The target is a TrpR-like protein of the YerC/YecD family from Candidatus Berkelbacteria, possibly a single domain of it: MRKIANRWDAEKMDSQFGVLVKLFSECREEKEHKALLSTLLTSSEKAAIAQRLEIIRRLKKGEIYADICLAMGVSSTTITRSLDLYHKNGEHNATFNKLLMDFKYEPRQPKIKSTYRDPQQQNTAGGVREFLRQEARIKKKSSN

The starting binder is a nanobody of 112 residues, numbered sequentially rather than by an antibody scheme: EVQLVESGGGLVQAGGSLRLSCVASGIEDFGGLTAWYRQPPGNERDWVATIQGGSTYYADSVKGRFTVSRDNAKNTLYLQMNSLEPEDTATYYCWDLKRSIWGQGTLVTVSS

The two are predicted to dock like this:
Amino acid sequence: MRKIANRWDAEKMDSQFGVLVKLFSECREEKEHKALLSTLLTSSEKAAIAQRLEIIRRLKKGEIYADICLAMGVSSTTITRSLDLYHKNGEHNATFNKLLMDFKYEPRQPKIKSTYRDPQQQNTAGGVREFLRQEARIKKKSSN
Amino acid sequence: EVQLVESGGGLVQAGGSLRLSCVASGIEDFGGLTAWYRQPPGNERDWVATIQGGSTYYADSVKGRFTVSRDNAKNTLYLQMNSLEPEDTATYYCWDLKRSIWGQGTLVTVSS
Repeated sequence: MRKIANRWDAEKMDSQFGVLVKLFSECREEKEHKALLSTLLTSSEKAAIAQRLEIIRRLKKGEIYADICLAMGVSSTTITRSLDLYHKNGEHNATFNKLLMDFKYEPRQPKIKSTYRDPQQQNTAGGVREFLRQEARIKKKSSN
Repeated sequence: EVQLVESGGGLVQAGGSLRLSCVASGIEDFGGLTAWYRQPPGNERDWVATIQGGSTYYADSVKGRFTVSRDNAKNTLYLQMNSLEPEDTATYYCWDLKRSIWGQGTLVTVSS
């Protein structure tokens, strides 16, 4: 038997989401957007949303799965899930793509690729540290 | 006008095979990220397979049975489906990320 919460039909859930969208439309400053998001989202939810955004940005620029996996420390499954959300909301894709193309803020990001591996071959934390040590050695050689 | 047109769907018995095609027209470069999705009757559209830069990726439910490939000279994306199961019954869609466009779909029905 399904939970009663799952029996609230999709129409009611769309209406409740519409309240959130309306509230965002009334925000005028970055501070207000941050307050809304920080009040409603957990740290892990914020991280997941930010990760989805960056994955879609990189894919739209033509980056391949393997490079994204290395750069962001994510699995190909995570990339696919981000694409699933993107395409499921296809009626909004034109607007979303325009927002991304007009977006000029570039937060600082590490330039060092992660050493993420396929779960079947996954090496845990040691691989990341070795990658960072090797990157440091390469930079040391270049400066000489 | 850029269009994606799927074909190759039909009725097949369980254990059978089909090859789907997705022909792109009006596209100068059909070599980016492209994918197959499917929508089972009464359900949401699900990811099936992706091809990008020669690399292929598959949903767990189809690994080993389905193969995605691309012929750039013909601007055509393929999905070879083997060992079909009734659960594979769906409308199959191709999708192009660069242009954010879908084809119209081709129906695959797998009878037991």

The site is largely helical. The target presents Leu59 and Lys60, a short loop from Gly62 to Ile64, then Tyr65, and a stretch bearing Ser76, Thr80, Leu83, Tyr86 and His87. All three CDRs meet it, as do the binder's framework residues Tyr37, Trp47 and Trp102. Nothing here is tested in an assay: structures and effects on binding alike are model predictions. Each trial mutates the binder and is compared with the reference, the best design up to that point.

The first trial, p.Leu33Ile/p.Tyr57His, alters a CDR1 leucine lying against target Tyr65 and Leu83, and a CDR2 tyrosine lying against target Tyr65 and Ser76. It ranks lower, and the model cannot place it with confidence. Histidine's smaller, more polar ring may cover Tyr65 less well, although the branching of isoleucine could also matter.

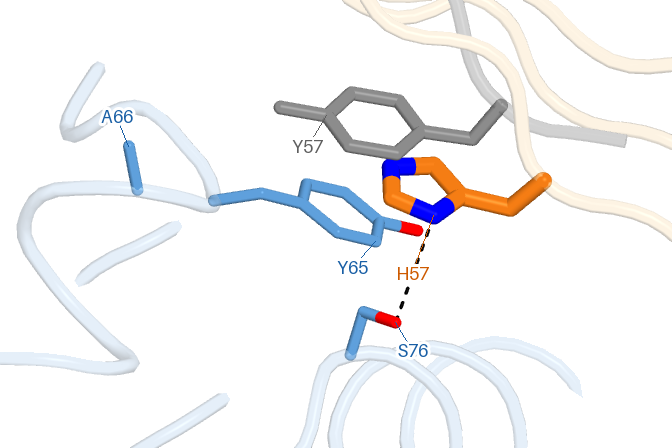
Binder p.Tyr57His near target Tyr65 and Ser76, with the old side chain gray, the new one orange and the target blue. Only one of the repeated predictions is pictured each time, with dashes for its possible hydrogen bonds; the text counts only contacts that most of the models share.

In p.Leu33Ser/p.Gln52Met, the same leucine changes along with CDR2 Gln52, which touches target Ile64 and hydrogen-bonds to the backbone of Glu63 and Tyr65. The result is a predicted loss, without a reliable pose. Methionine cannot reproduce those bonds, and serine offers little nonpolar surface.

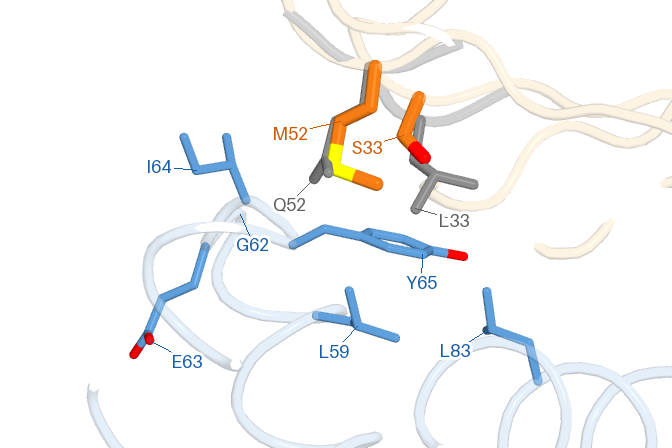
Binder p.Leu33Ser/p.Gln52Met beside target Glu63, Ile64, Tyr65 and Leu83.

Next, p.Tyr57Asp/p.Ser100Lys replaces the ring on target Tyr65 and a CDR3 serine that hydrogen-bonds to target Lys60, Tyr86 and Asn97. The pair is expected to hurt. No clear pose emerges, perhaps because aromatic packing is removed while a positive charge arrives beside Lys60.

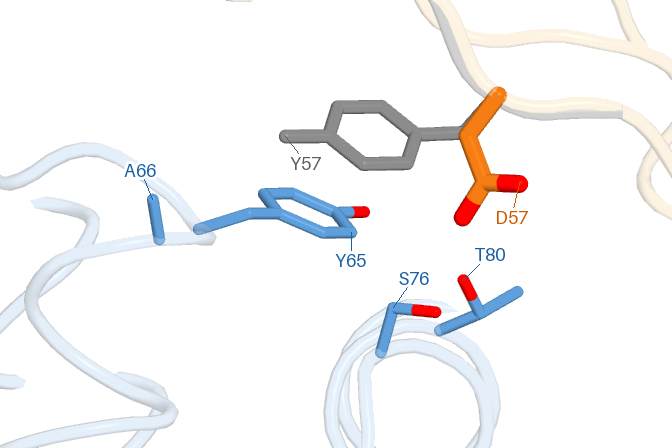
Binder p.Tyr57Asp with target Tyr65, Ser76 and Thr80.

The trial p.Lys98Tyr/p.Ser100Tyr changes that serine together with Lys98, whose backbone bonds to target Lys60. By the model, this variant is less likely to bind. Its placement is uncertain, and two large rings may crowd a loop that approaches the target closely.

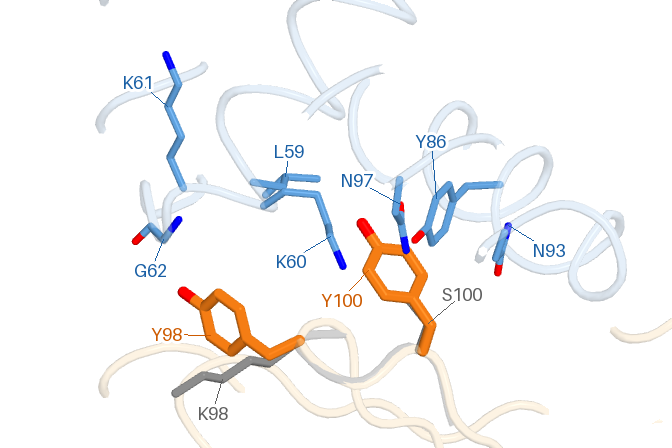
Binder p.Lys98Tyr/p.Ser100Tyr near target Lys60, Tyr86 and Asn97.

With p.Tyr57Val/p.Leu97Met, the tyrosine on target Tyr65 changes alongside CDR3 Leu97, which rests on target Leu59 and Lys60 and makes a backbone hydrogen bond to the latter. The design ranks lower and has no dependable pose. Both replacements are nonpolar, so shape and reach may matter more than hydrophobicity alone.

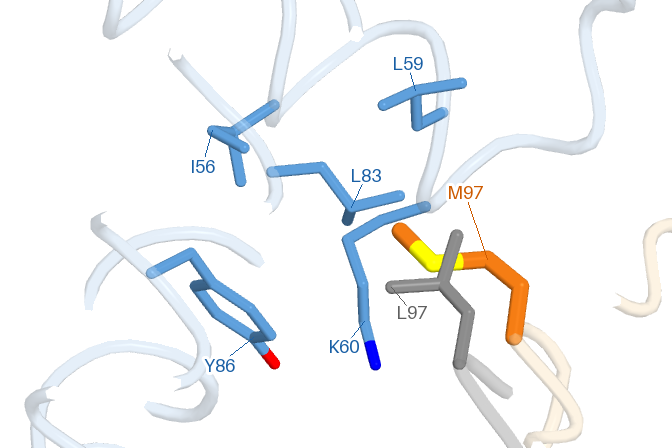
Binder p.Leu97Met among target Leu59, Lys60 and Leu83.

In p.Gln52Lys/p.Tyr57Leu, both CDR2 residues that contact target Tyr65 are replaced. A loss is predicted, and the binder's position is unresolved. Lysine cannot accept a hydrogen bond as glutamine can, and leucine lacks a flat face, either of which might loosen the loop.

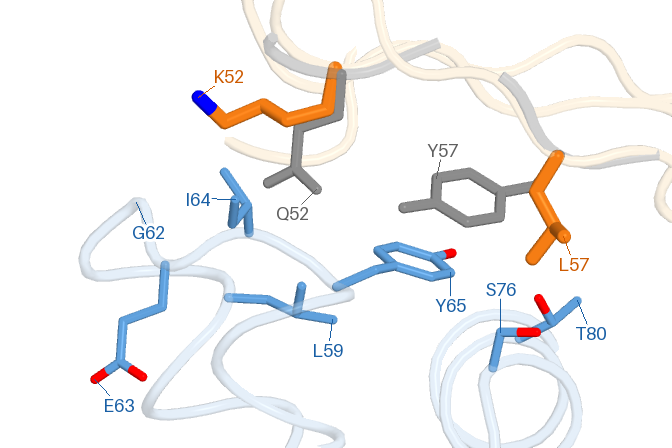
Binder p.Gln52Lys/p.Tyr57Leu near target Glu63, Tyr65 and Ser76.

The trial p.Gln52Ser/p.Lys98Ala shortens the glutamine bonded to the target's Glu63 and Tyr65 backbone and the lysine bonded to its Lys60. It ranks higher and becomes the reference. In a shifted pose, Ser52 keeps the bond to Tyr65 and also packs against that residue. Ala98 has no stable contact, and binder Leu33 leaves target Leu83. A short hydroxyl side chain may let CDR2 sit closer, and removing a charge near Lys60 could also contribute.

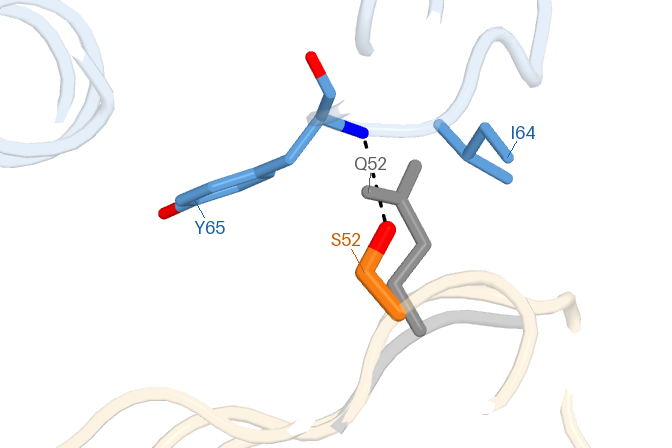
Binder p.Gln52Ser beside target Ile64 and Tyr65.

From this design, p.Ser52Leu/p.Tyr57Arg exchanges the serine bonded to target Tyr65 and the ring resting on it. The predicted loss is large, with no credible pose. Leucine probably adds bulk where the hydroxyl fitted, while arginine puts a flexible, charged chain in place of the ring.

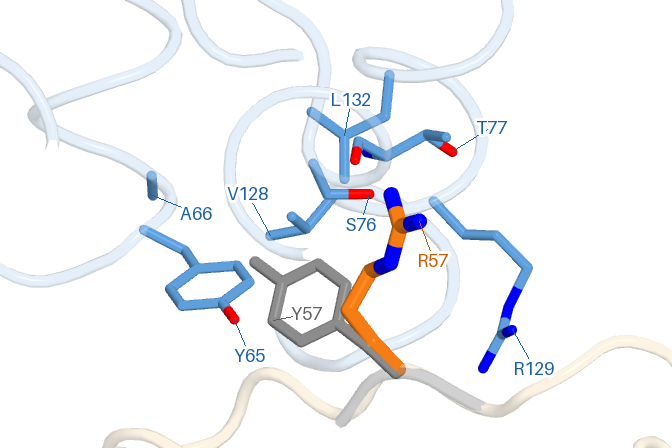
Binder p.Tyr57Arg with target Tyr65, Ser76 and Arg129.

In p.Leu33Thr/p.Leu97Ile, two leucines change, now touching target Tyr65 and Leu59 respectively. The combination is expected to help and is carried forward. The pose moves again: Thr33 stays on Tyr65, Ile97 reaches target Leu83, and binder Tyr37 loses a hydrogen bond to target His87. Isoleucine may suit this nonpolar patch better, but its share of the gain is unknown.

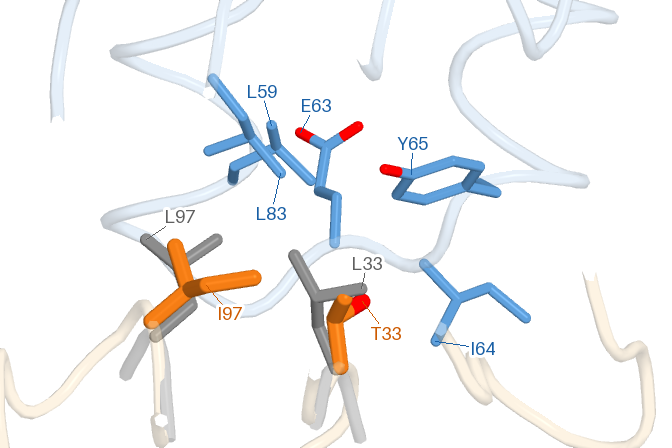
Binder p.Leu33Thr/p.Leu97Ile near target Leu59, Tyr65 and Leu83.

The trial p.Ser52Tyr/p.Ala98Val enlarges the serine at target Tyr65 and the alanine, whose backbone bonds to target Lys60 in the current reference. It ranks far lower and cannot be placed reliably. Both positions lie close to the target and plausibly have little spare room.

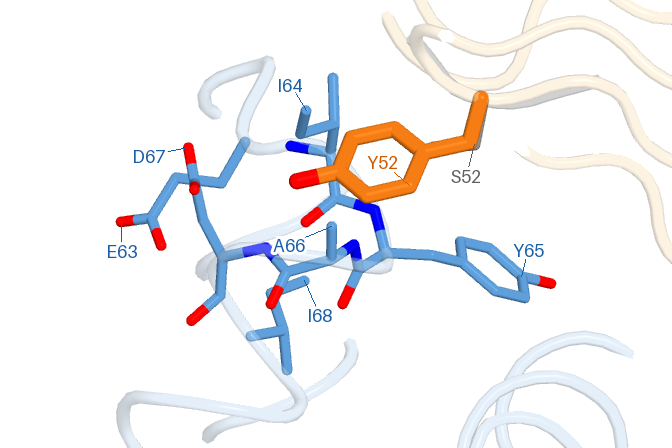
Binder p.Ser52Tyr beside target Ile64, Tyr65 and Ala66.

The same two contacts, with target Tyr65 and Lys60, are varied in p.Ser52Asn/p.Ala98Leu. The model finds this design much less likely to bind and gives no firm pose. Asparagine can form hydrogen bonds, so either polarity alone is insufficient at binder position 52 or leucine fits poorly at 98.

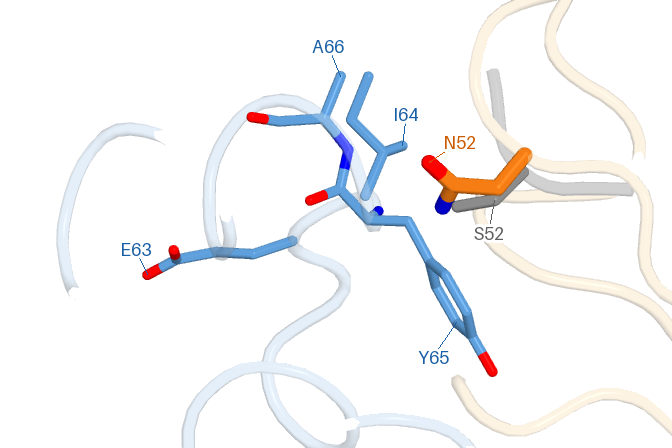
Binder p.Ser52Asn beside target Glu63, Ile64 and Tyr65.

In p.Gly32Trp/p.Ile97Gln, the old glycine only grazes target Gly62 and Ile64, while the isoleucine lies on target Leu83. A large predicted loss follows, with the complex poorly defined. Tryptophan may collide with the target loop, and glutamine brings a polar amide to a nonpolar surface.

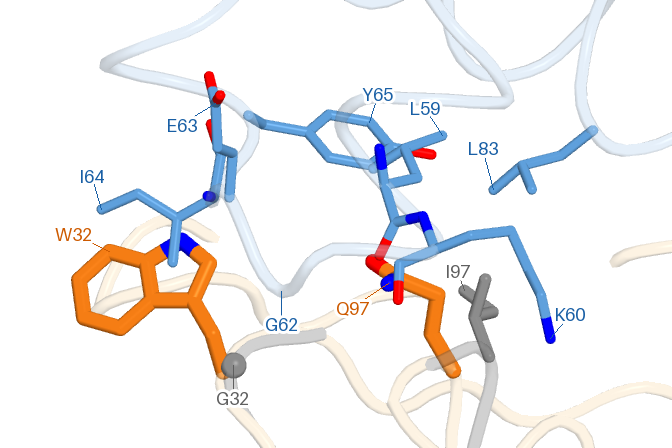
Binder p.Gly32Trp/p.Ile97Gln near target Gly62, Ile64 and Leu83.

Next, p.Thr50Val/p.Ser52Pro removes the hydroxyls from two residues touching target Tyr65. This is expected to hurt badly, and no convincing pose is found. Proline cannot make serine's bond and may distort CDR2, though valine is not tested separately.

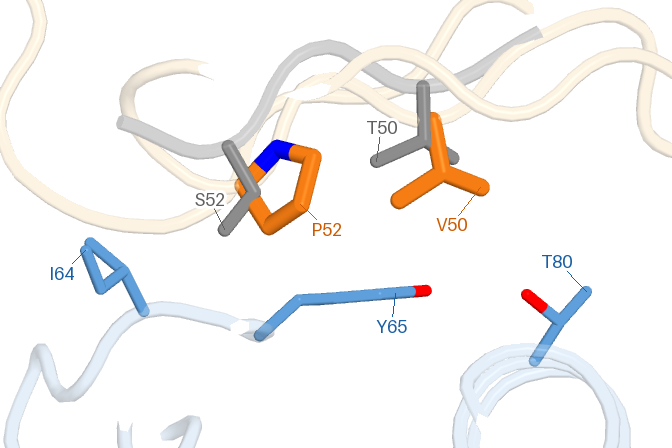
Binder p.Thr50Val/p.Ser52Pro with target Ile64, Tyr65 and Thr80.

The trial p.Thr33Asp/p.Ser100Lys introduces charges at the threonine on target Tyr65 and the serine bonded to target Lys60. It ranks far lower, its placement unsettled. Like charges offer a possible reason, since aspartate would lie near target Glu63 and lysine near Lys60.

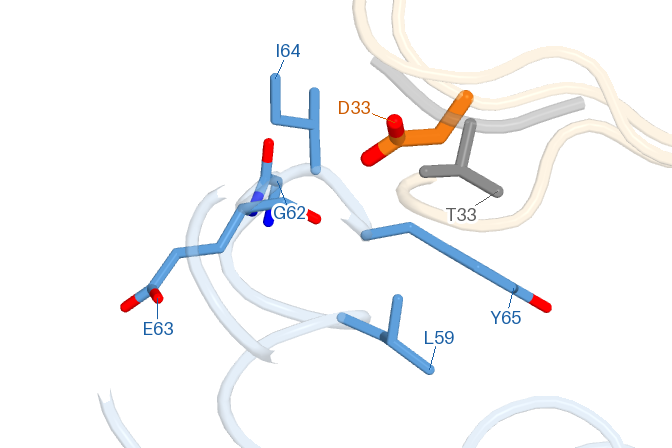
Binder p.Thr33Asp near target Glu63 and Tyr65.

In p.Gly53His/p.Trp95Met, the glycine just brushes target Ile64, whereas the tryptophan covers target Leu83, Tyr86, His87 and Glu91 and hydrogen-bonds to the last. The model predicts a large loss. In the altered pose, His53 meets Ile64 and binder Tyr37 regains its bond to His87, but Met95 touches only His87. Losing the aromatic face may be costly, or histidine may displace CDR2.

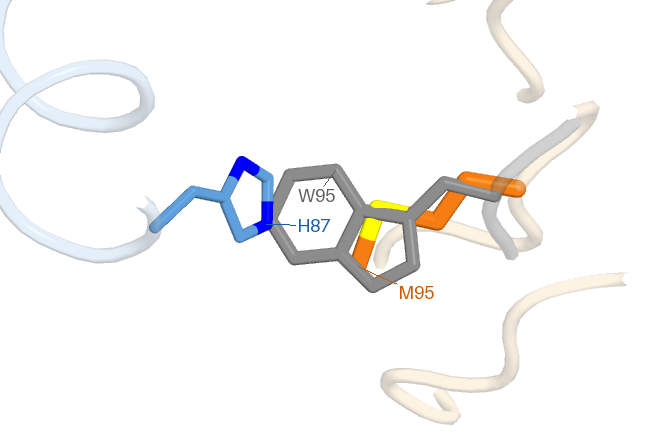
Binder p.Trp95Met beside target His87.

The trial p.Thr33Asn/p.Thr34Leu changes the threonine on target Tyr65 and a neighbour with no lasting target contact. It brings a predicted gain and becomes the reference. Asn33 keeps the packing and adds a hydrogen bond to the backbone of target Glu63, which its neutral amide is well suited to make. Leu34 remains off the interface, so any effect is presumably indirect. Elsewhere, binder Ser55 bonds to target Asn123, binder Asn72 meets target Glu130, and binder Ile97 reaches target Tyr65.

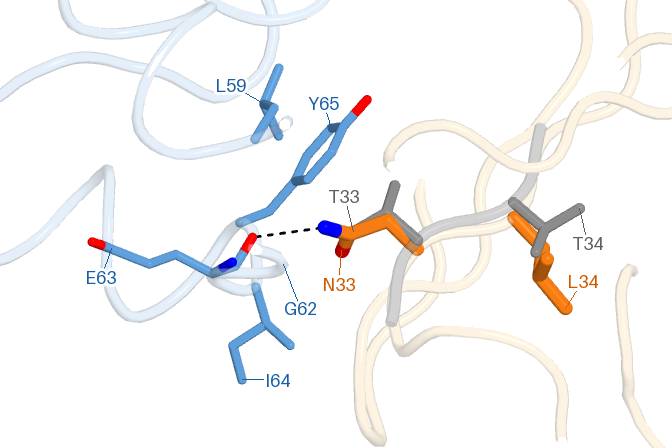
Binder p.Thr33Asn/p.Thr34Leu near target Glu63 and Tyr65.

In p.Gly31Asn/p.Trp95Phe, the glycine has no persistent contact, and the tryptophan now rests on target Tyr86 and His87. The variant is more likely to bind, by the model, and is kept. Asn31 also stays clear of the target, Phe95 touches only His87, and binder Asn72 leaves target Glu130. These contacts do not explain the gain. Since Met95 also touches only His87, a ring may matter here, but the accompanying mutations differ.

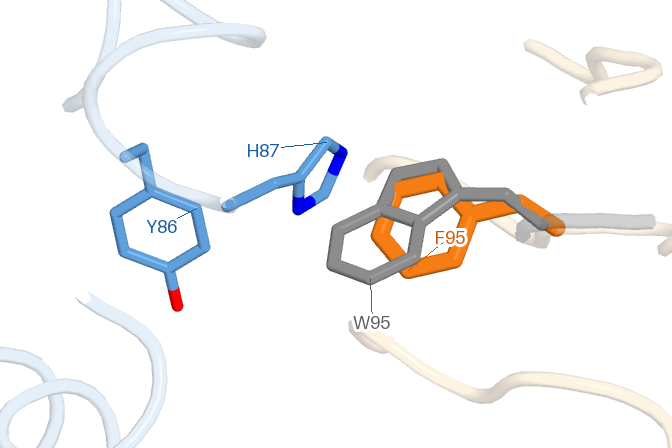
Binder p.Trp95Phe beside target Tyr86 and His87.

The trial p.Tyr57Asp/p.Arg99Ile replaces a tyrosine now spanning target Tyr65, Ser76, Gln120 and Gln121, and an arginine at the edge of target Lys60. It ranks much lower. Ile99 remains peripheral, and Asp57 makes only a hydrogen bond to Ser76. As the pose shifts, binder Ser55 and Thr56 lose their bonds to target Gln121 and Gln122, suggesting that the ring helps hold that loop against CDR2.

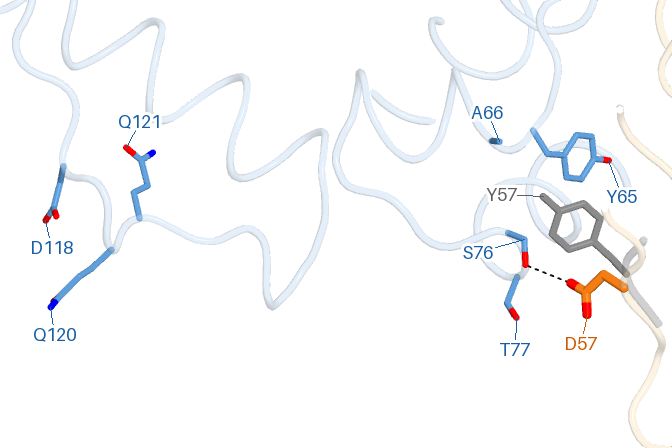
Binder p.Tyr57Asp with target Tyr65, Ser76, Gln120 and Gln121.

The best design carries p.Gly31Asn/p.Leu33Asn/p.Thr34Leu/p.Gln52Ser/p.Trp95Phe/p.Leu97Ile/p.Lys98Ala and ranks far higher than the start, with moderate confidence in its predicted interface: EVQLVESGGGLVQAGGSLRLSCVASGIEDFNGNLAWYRQPPGNERDWVATISGGSTYYADSVKGRFTVSRDNAKNTLYLQMNSLEPEDTATYYCFDIARSIWGQGTLVTVSS

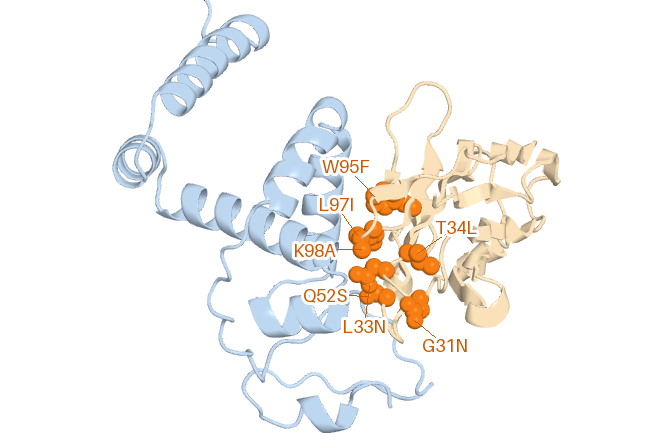
The final complex, with the target pale blue, the binder pale orange and the mutated side chains as orange spheres.

The predictions favor a binder that surrounds target Tyr65. Binder Tyr57 supplies a broad ring, and every variant replacing it ranks lower. A small serine at 52 and a neutral asparagine at 33 bond to the target backbone, while Thr50 adds packing. Ile97 bridges target Leu59, Tyr65 and Leu83 with a branched, nonpolar side chain, and the small Ala98 and Ser100 bond to target Lys60.

Around this centre, the binder's aromatic Tyr37, Phe95 and Trp102 meet target His87, its Trp47 rests on target Thr80, and its Glu44 forms a salt bridge with target Lys88. Binder residues 55 to 58 engage the target's Gln120 to Gln122 loop. The model disfavors designs that enlarge binder positions 32, 52, 53, 98 or 100 beyond their final residues, remove the ring at 57 or 95, make 97 polar, or put like charges beside target Lys60 and Glu63. Because every trial pairs two mutations, these preferences are inferred from combinations rather than established for single residues.